# Substitutions in a minibinder against a DUF4393 domain-containing protein

The target is a DUF4393 domain-containing protein from Lactobacillaceae.

Target sequence: MANFNPIPDETTNAALEPTAKALGDASGSLFTAGFHFIFDPLRKYNIRKEQELTDYANKIQNHITDIPEEYRDSSKVNIVLKAVDDSKFRLDDNEMQEAFARLIANALDKRTNKDFYPSYSDILSNMSYSEALTLKRIYSNPFSHVPISTKTSSNMDGSESYNLSPRTYLFDNKNDSSNQTNIAIDLLVHSGLVDVREDAWLTSPYFTKKYDAFEKLEKASPLASISPQRKIDFKKGVVSLTNFGTSFVKFIV

Starting binder sequence: MTSEEKSKLLTEAYEAGGNFELVRRKDGSATLVIGDNRTYLTADDVEELRAKAAPDPEYSAYFE

Here is the predicted structure of the unmutated complex.
């Protein structure tokens, strides 16, 4: 006799019930109805699998039920449904499910939701893996600042200068000069999350050490050629989170 | 910034220990970061803070 082990009916309703209970009668009904309005068509047309929706709803409930009851702000469900709608094409990525679930929970938390902006879900929905990784690396770096440096060649009076190296990001654990990181930074700047300055630098001993180590490595490079009429110099800079970027990243981490 | 405000900032930086940072700019200005607080410093402010920090080389290095 063949073993029949049907996949349990992990209906989105069962996974939504703890969230709906946590939000109360009116708000819970609105959240549940909104979730079905958004996702039932996508499931019907095989754009979203039932398991993806169940997993996502479970992530949402886990973060919402972690909010102490006195801090739950069920009056914000209409704002949260925008974030749910923005997530609908990103749920094949488990980290995106988690990021949206954290965003939703933080929007329903009185301790955090005064800093919530509706644009956060738009930004998150359009964020590539490379951008998200790079943003996390910046946030995790000391002071959420990353020193940058570019090796340059200039004439002796400094009137003519050109780059000998790509911009290098001096992250705590490893330097990075990849084109992928440069593109991610450009996109994060375009989104208003990150600022890049090549006319400013960090002066703490920790960051000075990072600049100095890079310069020592670059001066020892066998590819460094020096004309007697040119000097090698380094254009120091810094990458930082904007105020908006700092607020946004706290909502998804 | 008044001299009294600069002395207060330097005291706050000392009390933060290594938990402050300075972003220097080509025009000589800076931003002092202590935890979540960011304070704009003119070039003259930076010079005065460097002078005030001079007795402690570890801290005055931030302002160079």
């Amino acid at each position: 006799m063949a073993n029949f082990n049907p996949i349990p009916d992990e209906t989105t309703n069962a996974a939504l019930e703890p969230t709906a209970k946590a939000l109360g009668d009116a708000s819970g009904s609105l959240f549940t109805a909104g979730f079905h309005f958004i996702f039932d068509p996508l499931r019907k047309y095989n754009i979203r699998k039932e398991q993806e929706l169940t997993d996502y709803a479970n992530k949402i409930q886990n973060h919402i039920t972690d909010i102490p009851e006195e801090y739950r702000d069920s009056s914000k469900v209409n704002i949260v449904l925008k974030a749910v709608d923005d997530s609908k094409f990103r749920l094949d990525d488990n980290e995106m499910q988690e990021a949206f679930a954290r965003l939703i929970a933080n929007a329903l938390d009185k301790r955090t939701n005064k800093d919530f902006y509706p644009s956060y879900s738009d930004i998150l929905s359009n964020m590539s893996y490379s951008e998200a990784l790079t943003l996390k690396r910046i946030y995790s770096n000391p002071f959420s600042h990353v020193p940058i440096s570019t090796k340059t060649s200039s004439n002796m009076d400094g009137s003519e200068s050109y780059n000998l190296s790509p911009r290098t990001y001096l992250f705590d654990n490893k330097n990075d000069s990849s084109n992928q990181t440069n593109i991610a930074i450009d996109l994060l700047v375009h989104s208003g999350l990150v600022d890049v300055r090549e006319d400013a630098w960090l002066t703490s001993p920790y960051f000075t050490k990072k600049y100095d180590a890079f310069e020592k490595l670059e001066k020892a490079s066998p590819l460094a050629s020096i004309s007697p009429q040119r000097k090698i110099d380094f254009k120091k800079g810094v990458v930082s989170l904007t105020n908006f970027g700092t607020s946004f990243v706290k909502f998804i981490v | 910034m008044t001299s009294e405000e600069k002395s207060k900032l330097l005291t706050e930086a000392y009390e933060a220990g290594g938990n402050f940072e300075l972003v220097r700019r080509k025009d000589g200005s800076a931003t002092l970061v202590i935890g979540d607080n960011r304070t704009y410093l003119t070039a003259d402010d930076v010079e005065e803070l460097r002078a005030k920090a001079a007795p402690d080389p570890e801290y005055s290095a931030y302002f160079e």

All structures and binding outcomes described here come from computation, and none from laboratory measurement.

1. The first mutant is E21S + K26E, written hereafter in the form E21->S + K26->E. Binder E21, in strand 1, lies against target F143, L202, S204 and F207 and hydrogen-bonds to T203 and S204, while binder K26, in the following loop, meets target D199. Once both substitutions are made, the binder is predicted to grip the target about as tightly as the starting design, which remains the parent sequence. S21 retains only the F143 contact, and E26 keeps the packing and main-chain hydrogen bond with D199. The glutamate's network at position 21 appears dispensable, although the two changes could offset each other.

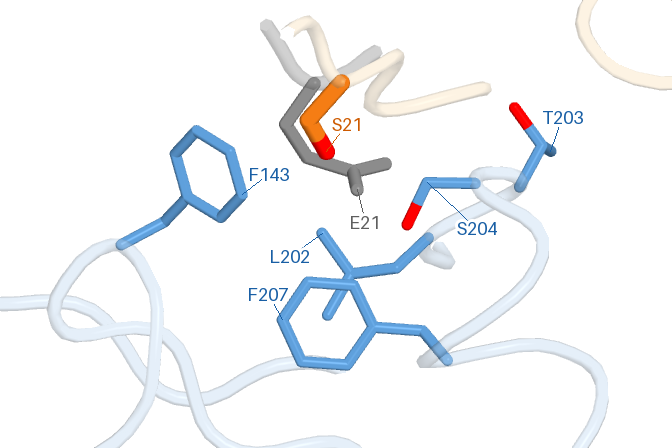
E21->S with target F143, L202, T203, S204 and F207, showing the old side chain in gray, the new one in orange and target residues in blue. In every panel, a dashed line is a polar contact in that particular model; only those that persist from model to model count as bonds in the text.

2. S29->T + E64->N alters binder strand 2 and the C-terminus, neither position being in steady contact with the target. When the pair is introduced, predicted binding improves, and this mutant becomes the parent sequence. Neither new residue makes a lasting contact, so the interface does not explain the gain, and neither substitution can be credited alone.

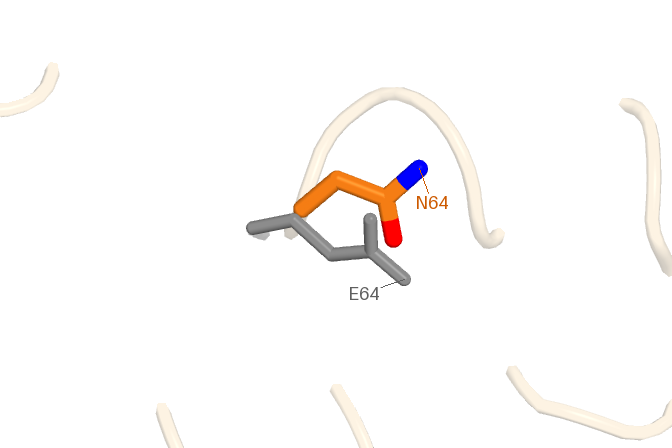
E64->N, with no target residue near enough to be drawn.

3. E21->W places a large aromatic ring where the glutamate meets target F143, L202, T203, S204 and F207. Modelled engagement of the target wanes, and E21 stays. The mutant cannot be placed reliably on the target. Since serine is tolerated in mutant 1, excess bulk is a likelier cause than the loss of the glutamate's hydrogen bonds.

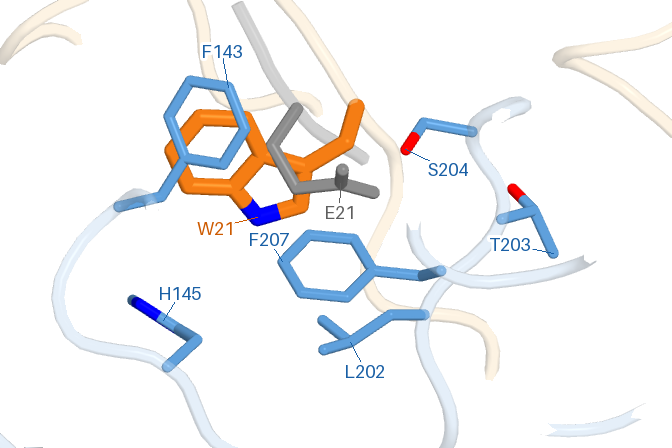
E21->W with target F143, H145, L202, T203, S204 and F207.

4. K26->V replaces the loop lysine that rests on target D199 and shares a backbone hydrogen bond with it. This yields a binder expected to hold about as firmly as the parent sequence, which is retained. V26 preserves both interactions and also reaches target W201, while binder V23 loses contact with target L202. A bond made through the main chain probably explains why the lysine is replaceable.

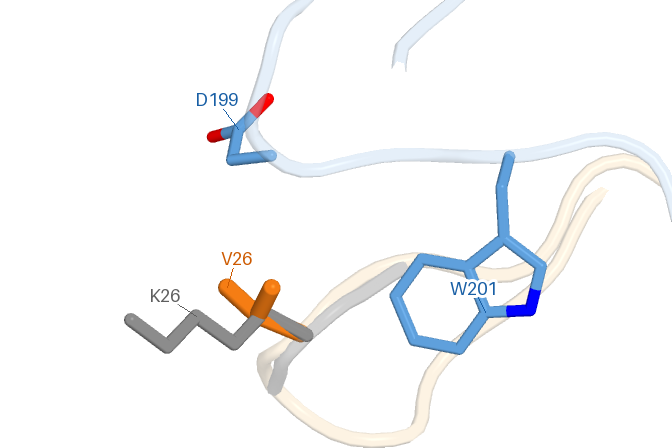
K26->V beside target D199 and W201.

5. R25->L changes a strand 1 arginine that lies against target A200. Predicted affinity worsens sharply, and the substitution is dropped. No dependable binding geometry emerges. One possibility is that branched leucine crowds a spot from which the longer, more flexible arginine can bend away.

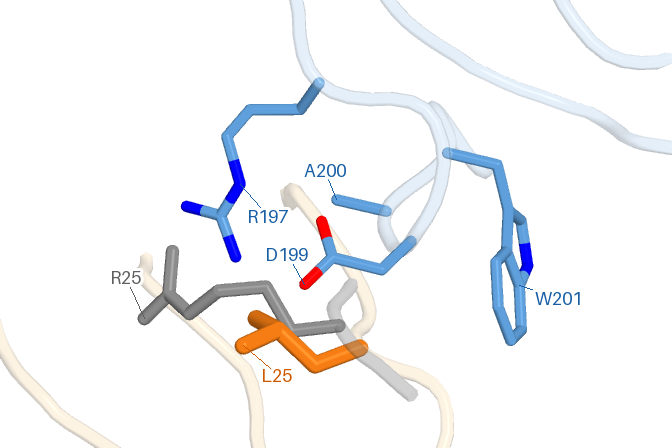
R25->L with target R197, D199, A200 and W201.

6. R38->E reverses the charge of a strand 3 residue that only grazes target H145. With this change, the binder is expected to grip about as tightly as the parent sequence, and R38 is kept. E38 has no persistent partner on the target, suggesting that the position contributes little in this background.

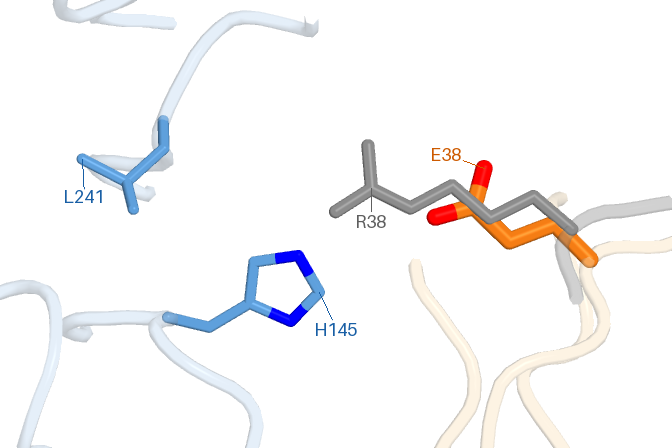
R38->E near target H145 and L241.

7. N19->Y enlarges a binder loop residue in marginal contact with target F143. When it is introduced into the parent sequence, computed binding weakens, so N19 remains. The tyrosine does settle against F143, and the contacts therefore leave the decline unexplained. Added aromatic packing does not by itself ensure a better prediction.

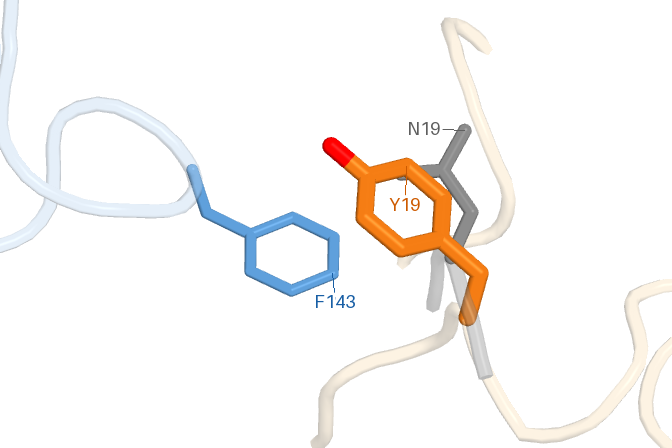
N19->Y beside target F143.

8. L22->Y alters a strand 1 residue whose main chain hydrogen-bonds to that of target T203. Predicted engagement declines, and the parent sequence is unchanged. The mutant has no well-defined position on the target. Because L22 makes its contact through the backbone, the larger ring may act indirectly, by disturbing how the strand sits in the binder.

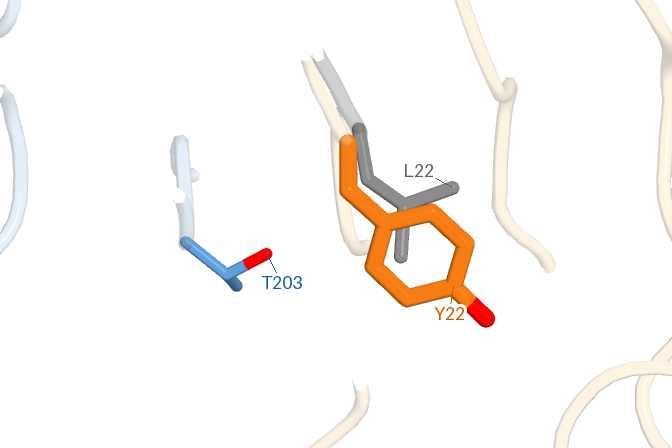
L22->Y beside target T203.

9. Y62->S removes a ring in binder helix 3 that rests on target S204 and P205, at a position whose backbone also bonds to target T203. The resulting binder is predicted to grip far less firmly than the parent sequence and is set aside. Its placement is too uncertain to assign contacts. Aromatic rings stack well on proline, and serine is probably too small to cover this surface.

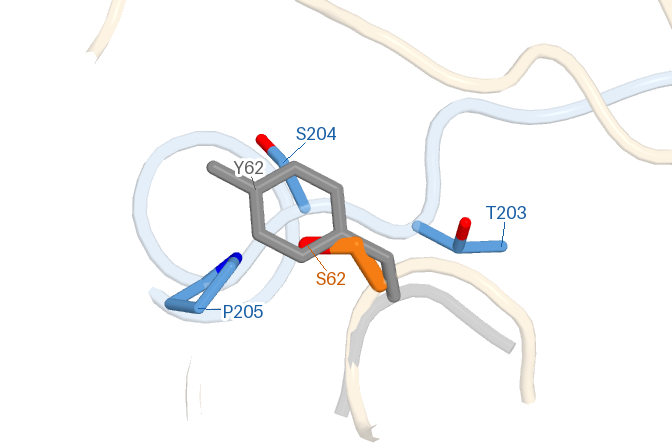
Y62->S with target T203, S204 and P205.

10. Y62->N puts a polar amide in place of the same tyrosine, next to target T203, S204 and P205. Computed affinity falls steeply, and Y62 is retained. Again, no trustworthy model of the complex results. Both replacements can form hydrogen bonds, so their shared decline suggests that the broad ring surface is what matters.

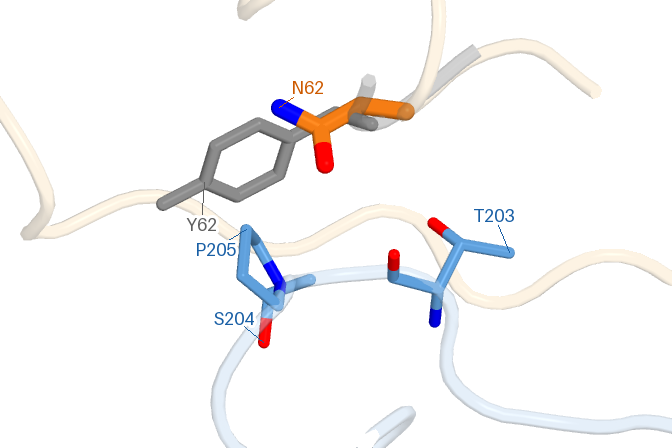
Y62->N with target T203, S204 and P205.

11. E21->V introduces a compact hydrophobic residue where the glutamate touches target F143, L202 and F207 and bonds to T203 and S204. Once it is made, the modelled grip is about as tight as before, and the parent sequence stands. V21 nestles against target F143, H145 and F207. Elsewhere, binder L22 loses a hydrogen bond to target T203, and binder V23 and V33 lose their packing on target L202 and F143, respectively. Nonpolar contact with the aromatic patch may balance these losses.

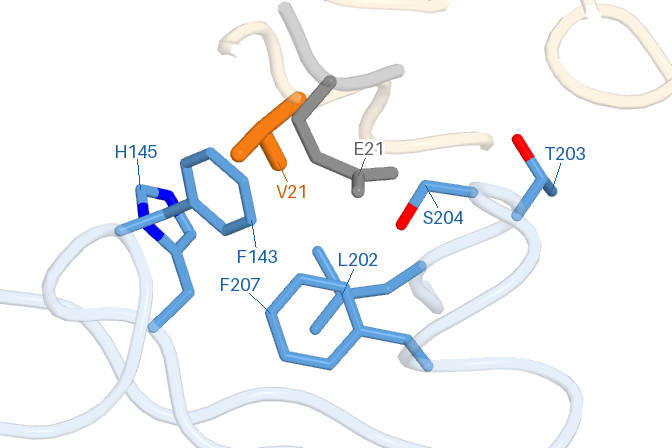
E21->V with target F143, H145, L202, T203, S204 and F207.

12. F20->L shrinks a binder loop residue that brushes target F143. Its introduction leaves predicted binding essentially unchanged, and it is not carried forward. L20 makes only glancing contact with target F143 and S204, consistent with a peripheral role in this parent sequence.

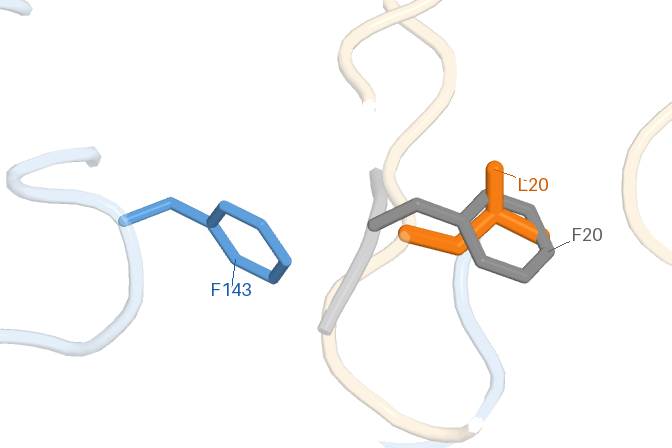
F20->L beside target F143.

13. R25->A truncates the strand 1 arginine that leans on target A200. Modelled engagement intensifies, and the mutant becomes the parent sequence. A25 only skims target R197, D199, A200 and W201, but binder D36 gains a salt bridge to target K250, and binder R38 gains a hydrogen bond to the backbone of target L241. Binder V23 no longer rests on target L202. Alanine may let the binder settle into a better orientation. It also removes a positive charge that lies near target R197 in the starting design, but leucine does that too, so small size is the more plausible advantage.

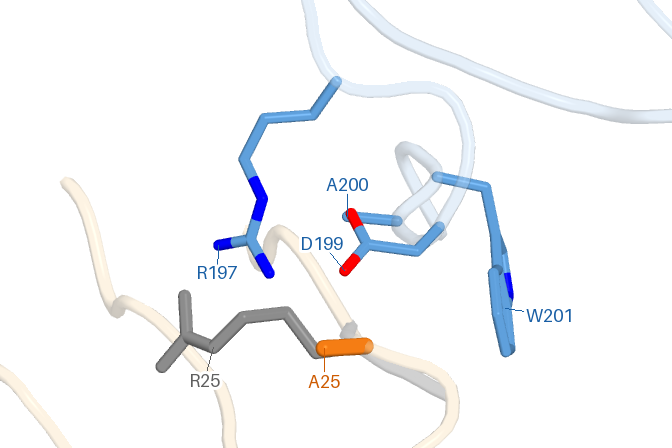
R25->A with target R197, D199, A200 and W201.

14. F20->L is now made in the A25 background, where the phenylalanine still lightly touches target F143. It yields a binder predicted to grip less firmly than the parent sequence, so F20 stays. Local contacts match those of mutant 12, but the links from binder D36 to target K250 and from binder R38 to target L241 disappear. F20 may support the arrangement that permits these links, which the earlier parent sequence did not have to lose.

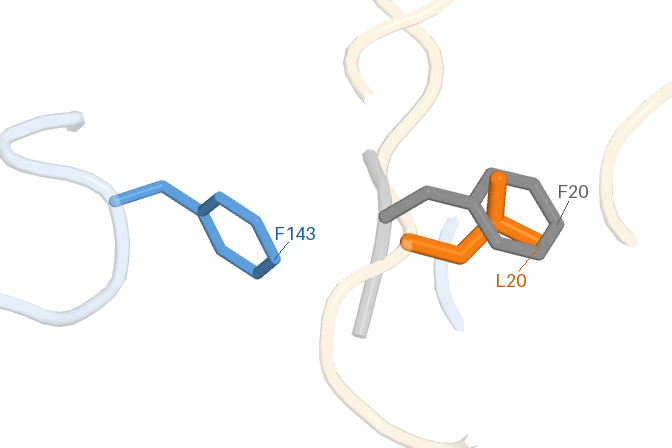
F20->L in the A25 background, beside target F143.

15. D45->E lengthens an acidic side chain in binder helix 2 that has no stable contact with the target. Predicted affinity improves greatly, and the substitution joins the parent sequence. E45 likewise has no steady target partner, yet binder V33 now lies against target H145, and the backbone of binder N64 bonds to target W201. The effect is presumably indirect, and the contacts do not show how it is transmitted.

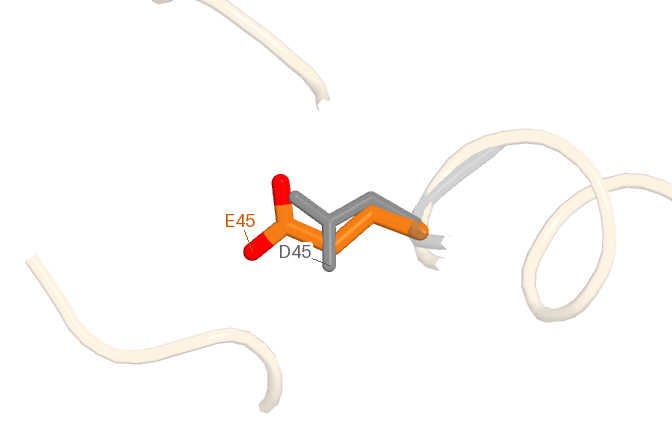
D45->E, with no target residue close enough to appear.

16. L22->P puts proline into strand 1, where the leucine's backbone pairs with target T203. With proline in place, the binder is expected to grip more loosely than the parent sequence, and L22 is kept. P22 retains a bond between the two backbones, but other hydrogen bonding to T203 is lost, as is the bond from binder N64 to target W201. Proline has no amide hydrogen to donate and restricts the main chain, which probably impairs the pairing.

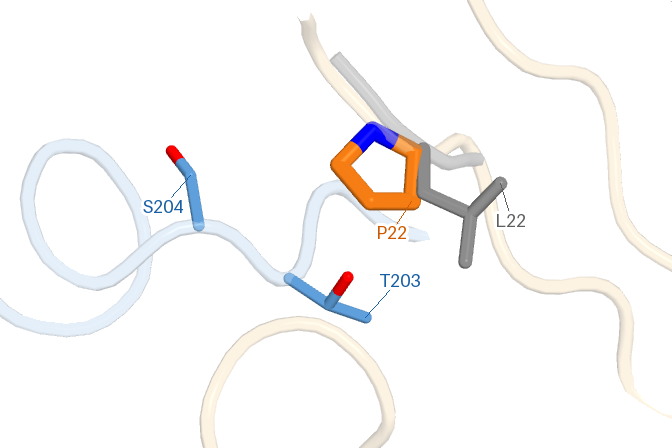
L22->P with target T203 and S204.

17. A25->N + N64->L changes both the alanine that skims target R197, D199, A200 and W201 and the terminal residue whose backbone bonds to W201. Computed engagement wanes markedly, and neither substitution is adopted. N25 hydrogen-bonds to target R197, L64 only brushes target W201 and T203, and binder R38 loses its bond to target L241. Crowding at position 25 would agree with the leucine mutant there, but the two effects cannot be separated.

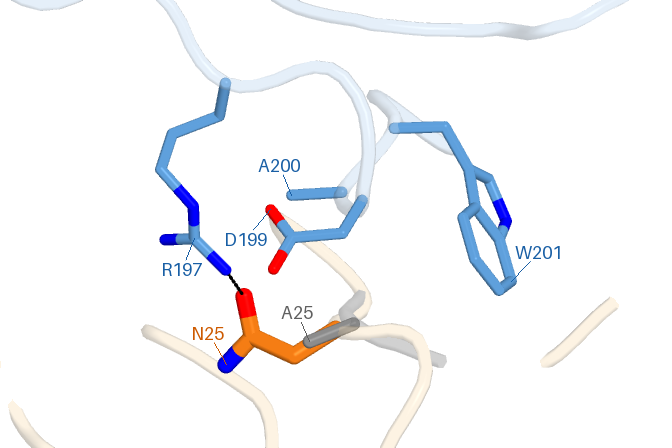
A25->N with target R197, D199, A200 and W201.

18. K26->Y installs a ring at the loop position that contacts target D199 through packing and a main-chain bond. When it enters the parent sequence, predicted binding is weakened, and K26 is retained. Y26 keeps the D199 interactions and adds contact with target W201. Valine does the same without penalty in an earlier background, so these contacts do not account for the loss, although tyrosine's greater bulk might.

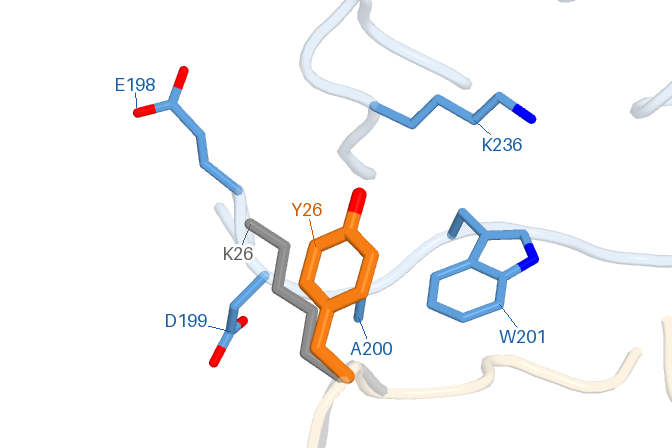
K26->Y with target E198, D199, A200, W201 and K236.

The best design overall is mutant 15, which carries R25->A + S29->T + D45->E + E64->N. It is predicted to bind far better than the starting design, and its interface is modelled with confidence.

Final binder sequence: MTSEEKSKLLTEAYEAGGNFELVRAKDGTATLVIGDNRTYLTADEVEELRAKAAPDPEYSAYFN

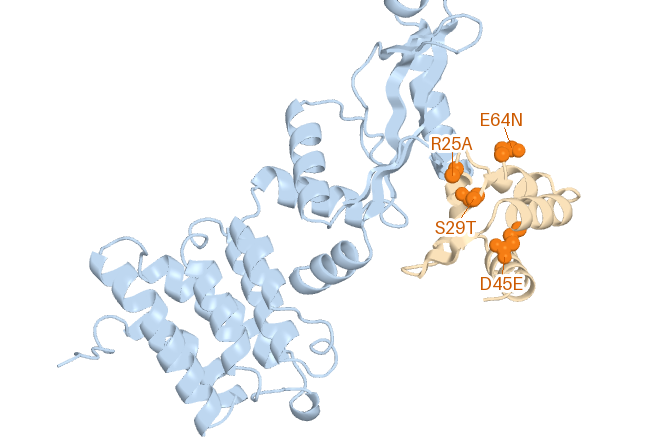
The final complex, with the target in pale blue, the binder in pale orange and the side chains that differ from the start as orange spheres.

The predictions favor a binder that pairs its main chain with the target segment from D199 to T203. Binder L22, R24 and K26 supply this pairing, to target T203, W201 and D199, respectively. Leucine is preferred to proline or tyrosine at position 22. Position 26 accepts lysine, valine or, in a double mutant, glutamate, while tyrosine is disfavored.

Among binder side chains, the clearest preferences are for tyrosine at 62, covering target S204 and P205, and for a small alanine at 25. Small polar residues at 62 and leucine at 25 carry large predicted penalties. Position 21, facing target F143 and F207, tolerates glutamate, valine and apparently serine, but not bulky tryptophan. Nearby, asparagine is preferred to tyrosine at 19.

Around this core, the favored design has acidic D36 against target K250, R38 bonding to the backbone of target L241, nonpolar V33 on target H145 and the N64 backbone bonded to target W201. Retaining binder F20 appears to help preserve the D36 and R38 links. The predictions also favor glutamate at 45 and the T29 and N64 pair, although none of these side chains steadily contacts the target.